Designing a minibinder against a Chitinophaga Cro/C1-type HTH DNA-binding domain-containing protein

A lone tryptophan marks the site on this target, a Cro/C1-type HTH DNA-binding domain-containing protein from Chitinophaga. It sits in a lysine-rich tail, just past a helical surface with several hydrophobic side chains. All structures and outcomes here came from a structural model, so they are plausible predictions that no experiment has checked.

Target sequence: MRIGESKRHNISALIKKGIDGIVAGKTAEGSDKGIRNFQELLEFASLTDLSEDADFHKSTLHKKILQPHLMKIEECIKLAEILYVTPQHIMSLALNEMKWKPAKKSV

Starting binder, 79 residues: SVTEKAKNGNTRRASVIKDEDGKELVEAIFNYKGEKYIAEKEIGEFKPKNDEELKLVMEVMLMEMPQYYPEFDLEEFLQ

Backbone model:
């Protein structure tokens, strides 16, 4: 079964809330954190429904949810389309769990 | 690589680089208030295929900068 329109809008709002919280530096505490990574997305939509809507093999999508670094940008664009968010929102879910090496150099 | 300048003179730039193990990273450089802020994200197979995709990765990395550098005001950077 495909993801219903009402559920898509609910997930969209939760992703936006989660990403806004990350940008604002808020911790992932309490019931109002939103969706902040791909595994949390599975709490709101089944792997089967996501796979069918985004044209993934189910095992492939599951692997990429567990290993977000394997997600391609074009796949993030497709997920954004079905979940009514921007590609940057989906990419943030993937990149939030990846290594990050900030450095500051004065010129 | 992609490079963009804001009206206020701040710049942002991103390119794909490789670390010593051959893993691909996106390196982003943000010039803000006379300071150079450098960030690297491991991309694995999450590789941008063209400048438009690289810009998307750079924008995500920019959004995350205040998380790591509290003095980095995203709204001010973009003016």

At the start, the binder's fourth strand ran along the target's tail around Trp100. The following loop crossed the target from His69 to Cys76, and the binder's first helix lay against target Gln88, Met91, Ser92 and Leu95. Each trial edited the binder and was compared with the best design so far.

The first trial was F46M. The binder's loop residue Phe46 sat among target Met71, Lys72, Ile73, Cys76, Met91 and Leu95, with a backbone hydrogen bond to His69. The result was a large predicted gain, and the edit was kept. Methionine touched the same six residues, while the backbone bond moved to target Met71. A slender, flexible chain probably fitted this largely hydrophobic pocket better than a rigid ring.

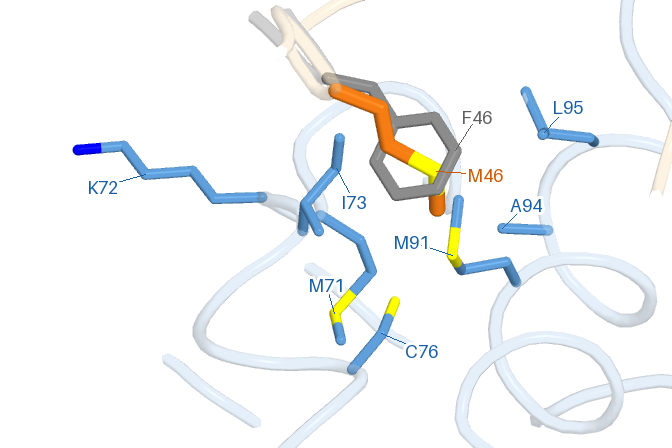
F46M, with the old side chain in gray, the new one in orange and target residues, including Met71, Ile73, Cys76, Met91 and Leu95, in blue. Throughout, dashed lines are the polar contacts of just the one model drawn; the description keeps to bonds found in a majority of the models.

Next came K41Q, in the fourth strand, where lysine touched target Leu95 and hydrogen-bonded to the backbone of Leu95 and Met98. It brought a predicted gain and was carried forward. Glutamine retained the Leu95 bond and both rested against and hydrogen-bonded to target Trp100. A neutral amide may suit this spot because it offers hydrogen bonds without placing a charge beside a positive tail.

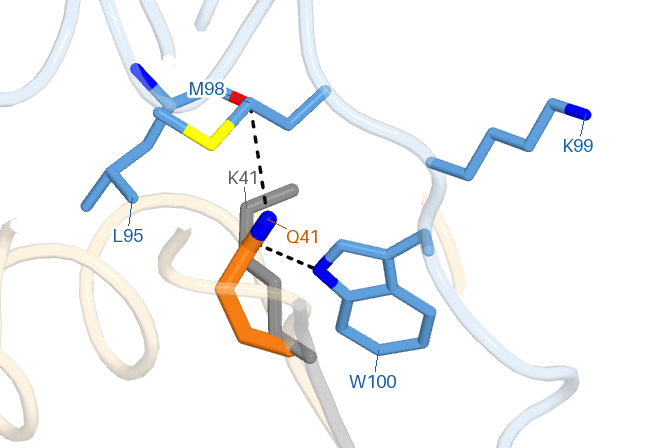
K41Q beside target Leu95, Met98, Lys99 and Trp100.

Q41L then replaced that amide, and its bonds to target Leu95 and Trp100, with a hydrocarbon. A large predicted loss followed, so glutamine stayed. Leucine still touched both residues but could bond to neither, and binder Glu40 and Glu42 lost their backbone pairing with the tail. The polar side chain apparently helped hold the tail against the strand.

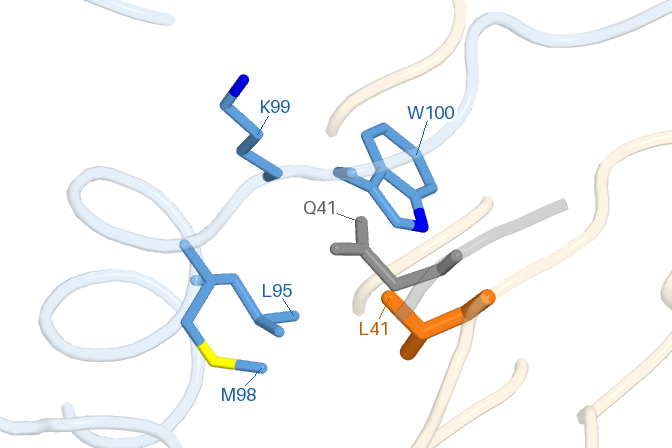
Q41L with target Leu95, Met98, Lys99 and Trp100.

M46Y altered the methionine nestled between target Met71, Ile73, Cys76, Met91, Ala94 and Leu95. This was a large predicted loss and was set aside. The model could not place the binder reliably, leaving no contacts to interpret. Since phenylalanine had been accommodated, tyrosine's added hydroxyl may have been too bulky or too polar for the pocket.

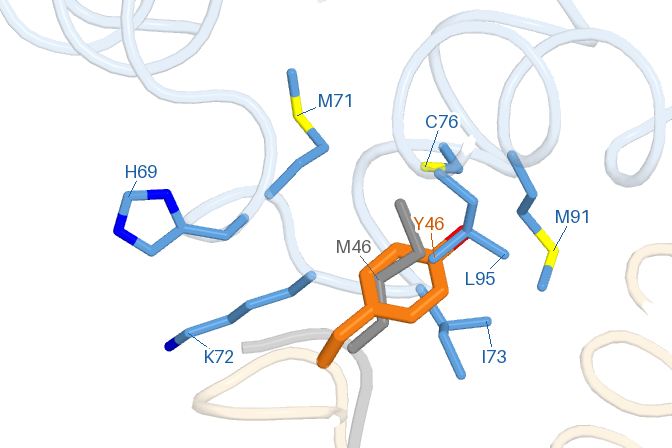
M46Y among target residues including Met71, Ile73, Cys76, Met91 and Leu95.

In Y37D, the edited residue was a fourth-strand tyrosine that lay against target Lys105. The edit was dropped after a large predicted loss. Again no dependable binding arrangement emerged. Although an acid might seem a good partner for lysine, aspartate lacks the ring's broad surface and is a poor strand former, either of which could have mattered.

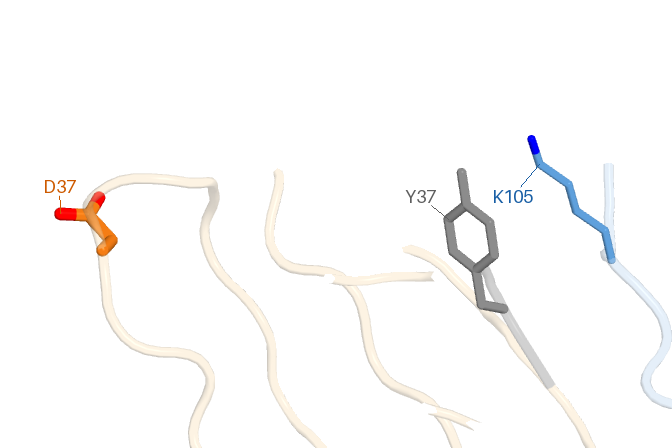
Y37D near target Lys105, with the variant laid onto the earlier design's pose.

E59H changed a first-helix glutamate that hydrogen-bonded to target Gln88. The prediction was essentially unchanged, and glutamate remained. Histidine only grazed Gln88, which suggests that the original bond contributed little.

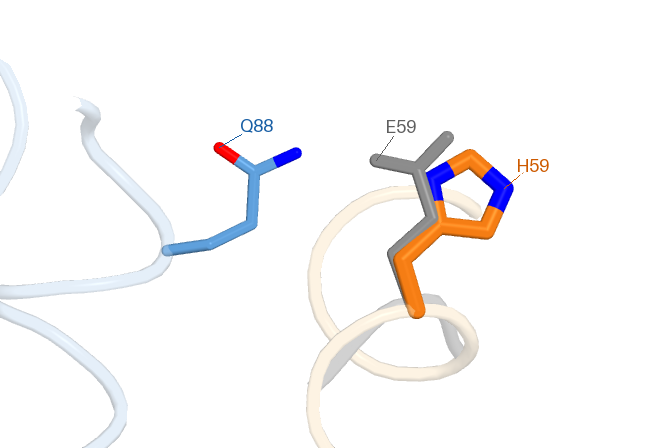
E59H next to target Gln88.

D19F lay in the second strand, where aspartate had no lasting contact with the target. It made no appreciable predicted difference and was not adopted. Phenylalanine found no partner either, although binder Glu64 picked up a hydrogen bond to target Asn96. The position was probably too remote to matter.

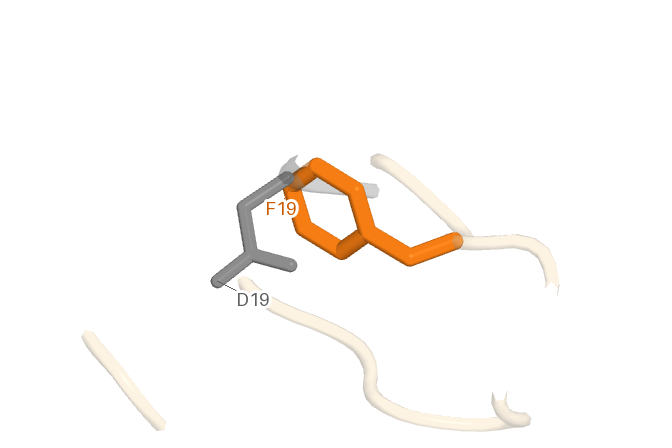
D19F, with the old binder laid onto the new pose and no target residue close enough to draw.

M46I returned to the methionine in the pocket around target Cys76 and Met91. The outcome was a large predicted loss, and methionine was retained. Isoleucine touched only target Ile73, Leu95 and Met98, and the backbone bond to Met71 disappeared. Hydrophobicity alone was evidently insufficient, perhaps because a shorter chain branched near the backbone could not reach as deep.

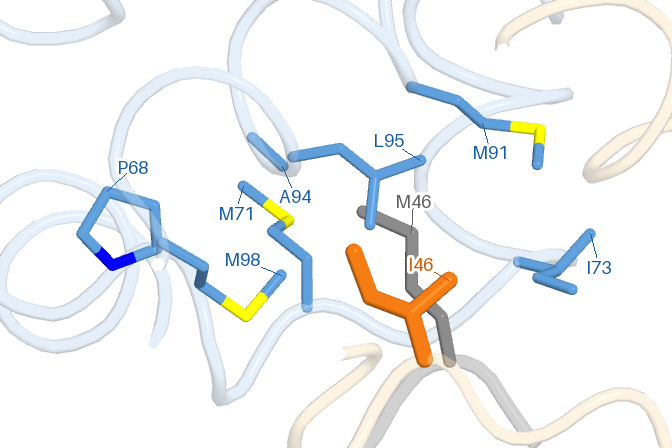
M46I with target residues including Met71, Ile73, Met91, Leu95 and Met98.

P48Y edited a loop proline that rested on target Ile73. It gave a predicted loss and went no further. Tyrosine scarcely reached Ile73, binder Met46 lost its backbone bond to target Met71, and contacts at the tail's far end shifted. Proline's rigidity may have shaped the loop for entry into the pocket.

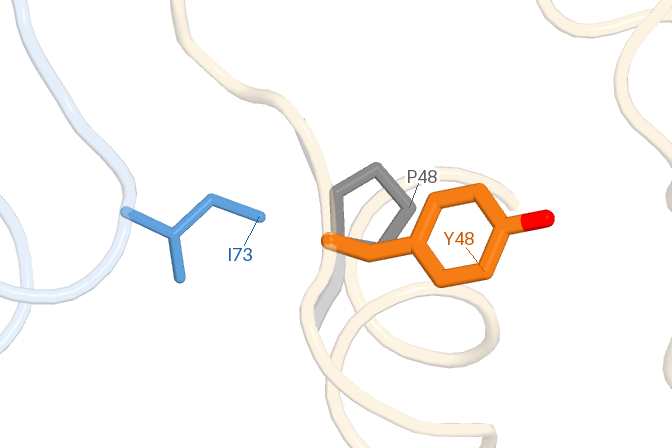
P48Y beside target Ile73.

E64H was made in the first helix, where glutamate only brushed target Ile22, Val23 and Asn96. A predicted gain made this the best design so far. Histidine lay against target Val23 and hydrogen-bonded to Ser92, while binder Gln67 engaged target Ile22 and Val23 and binder Leu56 reached target Pro87. A ring with polar nitrogens likely served both a hydrophobic neighbor and a hydroxyl better than the acid had.

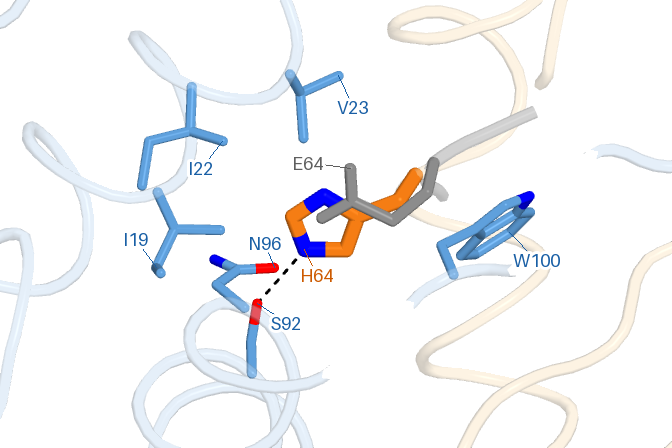
E64H among target Ile19, Ile22, Val23, Ser92, Asn96 and Trp100.

K49R concerned a loop lysine that formed a salt bridge with target Glu74. The predicted result was level, so lysine stayed. Arginine made the same bridge, suggesting that either positive side chain could serve.

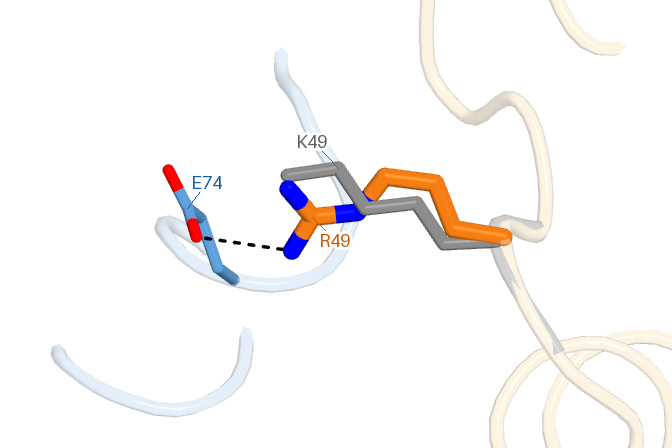
K49R opposite target Glu74.

V60L enlarged a first-helix valine seated against target Gln88, Met91, Ser92 and Leu95. A predicted loss left valine in place. Leucine touched the same four residues, but binder Gln41 and Glu42 lost hydrogen bonds to the target backbone at Leu95 and Lys99. The extra bulk may have nudged the partners apart at the nearby tail.

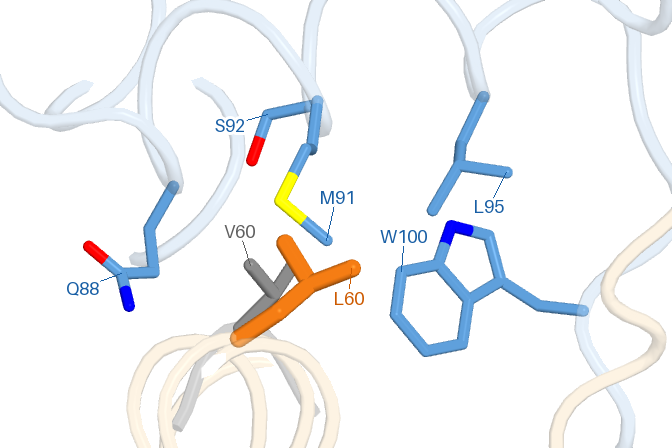
V60L against target Gln88, Met91, Ser92, Leu95 and Trp100.

E40K reversed the charge of a strand residue whose backbone paired with target Lys101. Neither a predicted gain nor a loss emerged, and the edit was not kept. The pairing survived, and the new lysine also lay along Lys101. Because the bond used main-chain atoms, side-chain charge probably mattered little.

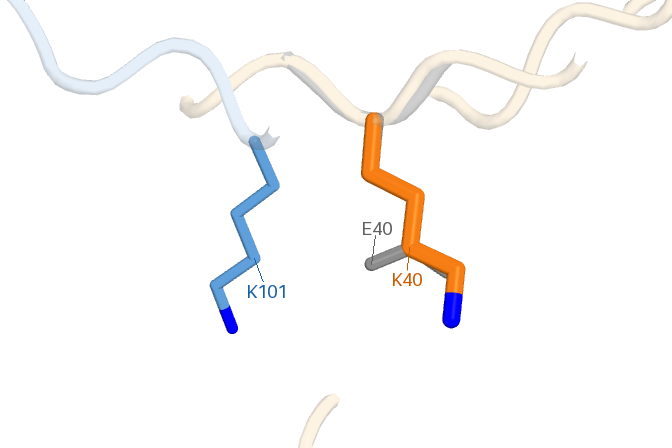
E40K alongside target Lys101.

H64S shortened the histidine that touched target Val23 and bonded to Ser92. The edit was passed over following a predicted loss. Serine made neither contact and touched target Trp100 instead, while binder Met63 and Gln67 lost contacts with target Ile19 and Val23, respectively. A small polar group seemingly could not span the gap that the ring had filled.

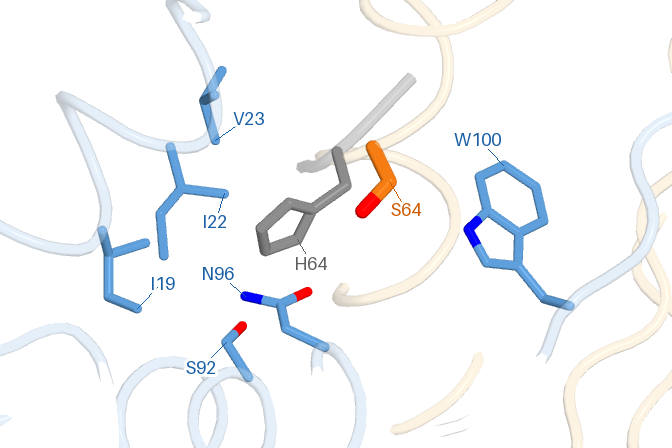
H64S with target Ile19, Ile22, Val23, Ser92, Asn96 and Trp100.

I43Q changed a loop isoleucine that made only glancing contact with target Leu95 and Met98. It produced a large predicted loss, and isoleucine remained. Glutamine was similarly peripheral, so its own contacts did not explain the result. Binder Met46 did lose touch with target Lys72 and Ala94, hinting that isoleucine had supported the loop's shape.

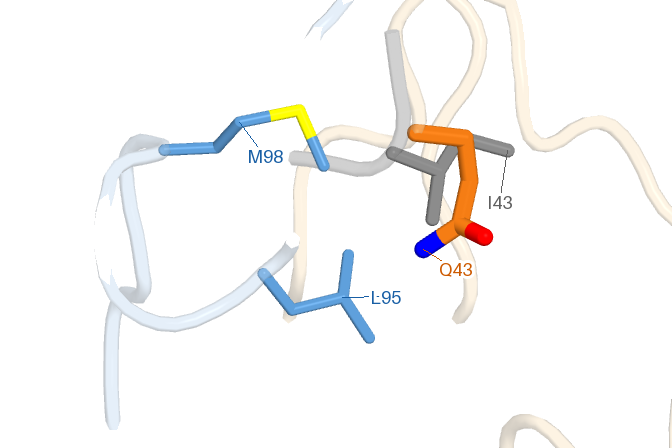
I43Q near target Leu95 and Met98.

M46V put valine in place of the methionine that reached target Cys76, Met91 and the rest of the pocket. The predicted loss was large, and the edit was discarded. Valine held no persistent target contact, and binder Gln41 lost its bond to target Leu95. Like isoleucine, it was probably too short and too branched to fill the space.

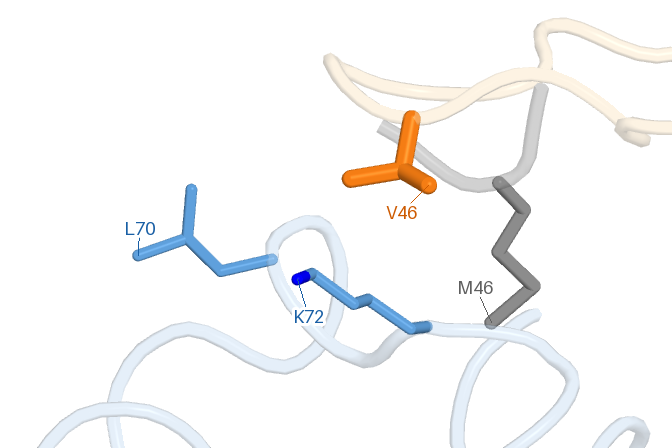
M46V near target Leu70 and Lys72, with the old binder laid onto the new pose.

E45Y edited a loop glutamate that touched target Leu70 and paired through its backbone with His69. The prediction held steady, and glutamate was retained. Tyrosine preserved both contacts, so this position appeared to depend more on its backbone than on its side chain.

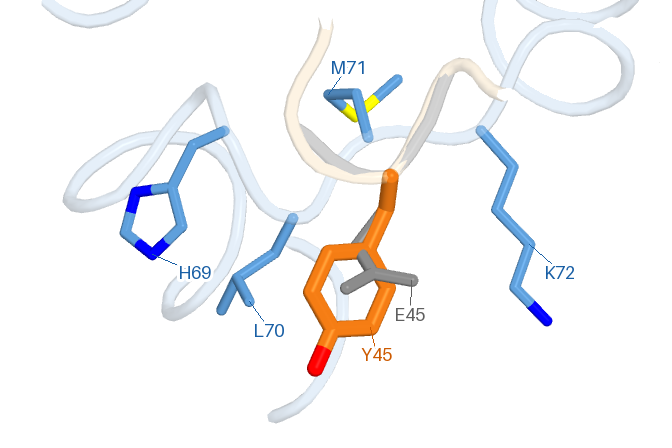
E45Y beside target His69, Leu70, Met71 and Lys72.

L56V trimmed a first-helix leucine lying against target Pro87, Gln88 and Met91. Leucine stayed, as the edit caused a large predicted loss. Valine hardly reached those residues, and binder Ala39, Glu40 and Gln41 each lost a contact with the tail or the helix preceding it. Leucine's reach likely helped seat the whole binder.

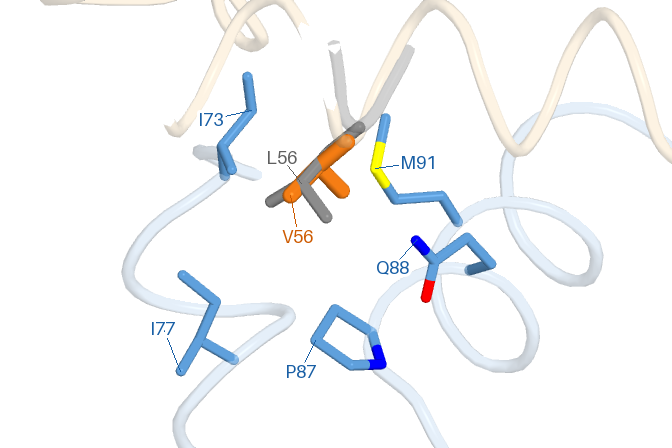
L56V with target Ile73, Ile77, Pro87, Gln88 and Met91.

L56I rearranged the atoms of that same leucine, the partner of target Pro87, Gln88 and Met91. This too was a large predicted loss and was not taken up. Isoleucine touched Gln88 and Met91 but missed Pro87, and binder Gln41 and Glu42 lost bonds to the target backbone. Both replacements branched near the backbone, which may have reduced their reach and suited the helix less well.

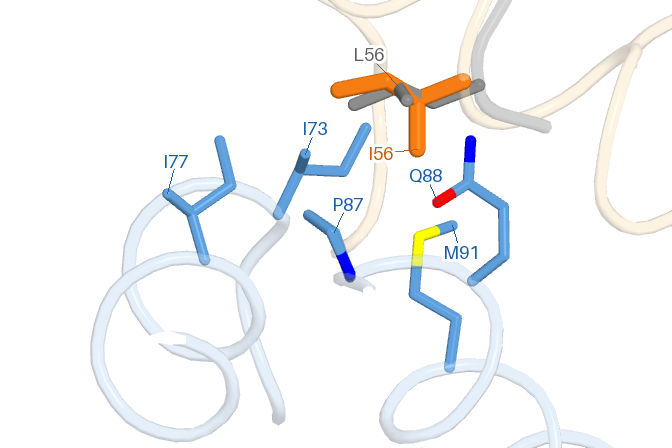
L56I with target Ile73, Ile77, Pro87, Gln88 and Met91.

The best design overall was F46M+K41Q+E64H, a large predicted gain over the start, with a confidently modelled interface.

Final binder: SVTEKAKNGNTRRASVIKDEDGKELVEAIFNYKGEKYIAEQEIGEMKPKNDEELKLVMEVMLMHMPQYYPEFDLEEFLQ

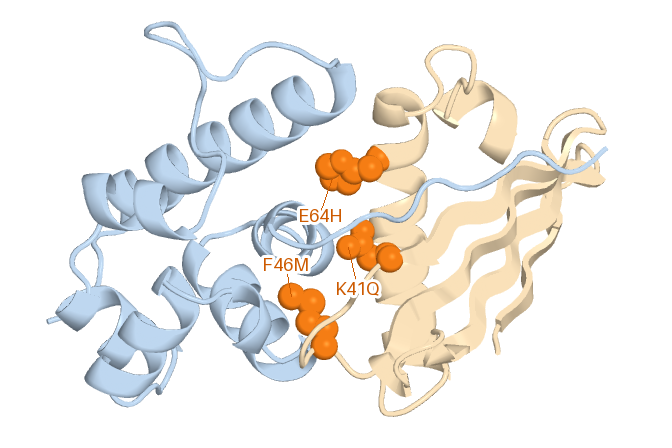
The whole final complex, with the target in pale blue, the binder in pale orange and the side chains that differ from the start as orange spheres.

The predictions favored a long, flexible hydrophobic side chain at binder position 46, in the pocket lined by target Met71, Ile73, Cys76, Met91 and Leu95. Methionine did best, phenylalanine was accommodated, and tyrosine, isoleucine and valine fared poorly. Along the target's tail, the model preferred a strand with intact backbone pairing, glutamine at 41 to bond near target Leu95 and Trp100, and tyrosine over aspartate at 37. On the binder's helix, it favored leucine at 56, compact valine at 60, and histidine at 64 to link target Val23 and Ser92.

The edits tried at binder positions 19, 40, 45, 49 and 59 were about neutral. The predictions argued against branching near the backbone at 46 or 56, extra bulk at 60, a nonpolar side chain at 41 and a small one at 64. They also favored leaving binder Ile43 and Pro48 in place, since these residues seemed to support the pocket-binding loop despite touching little of the target.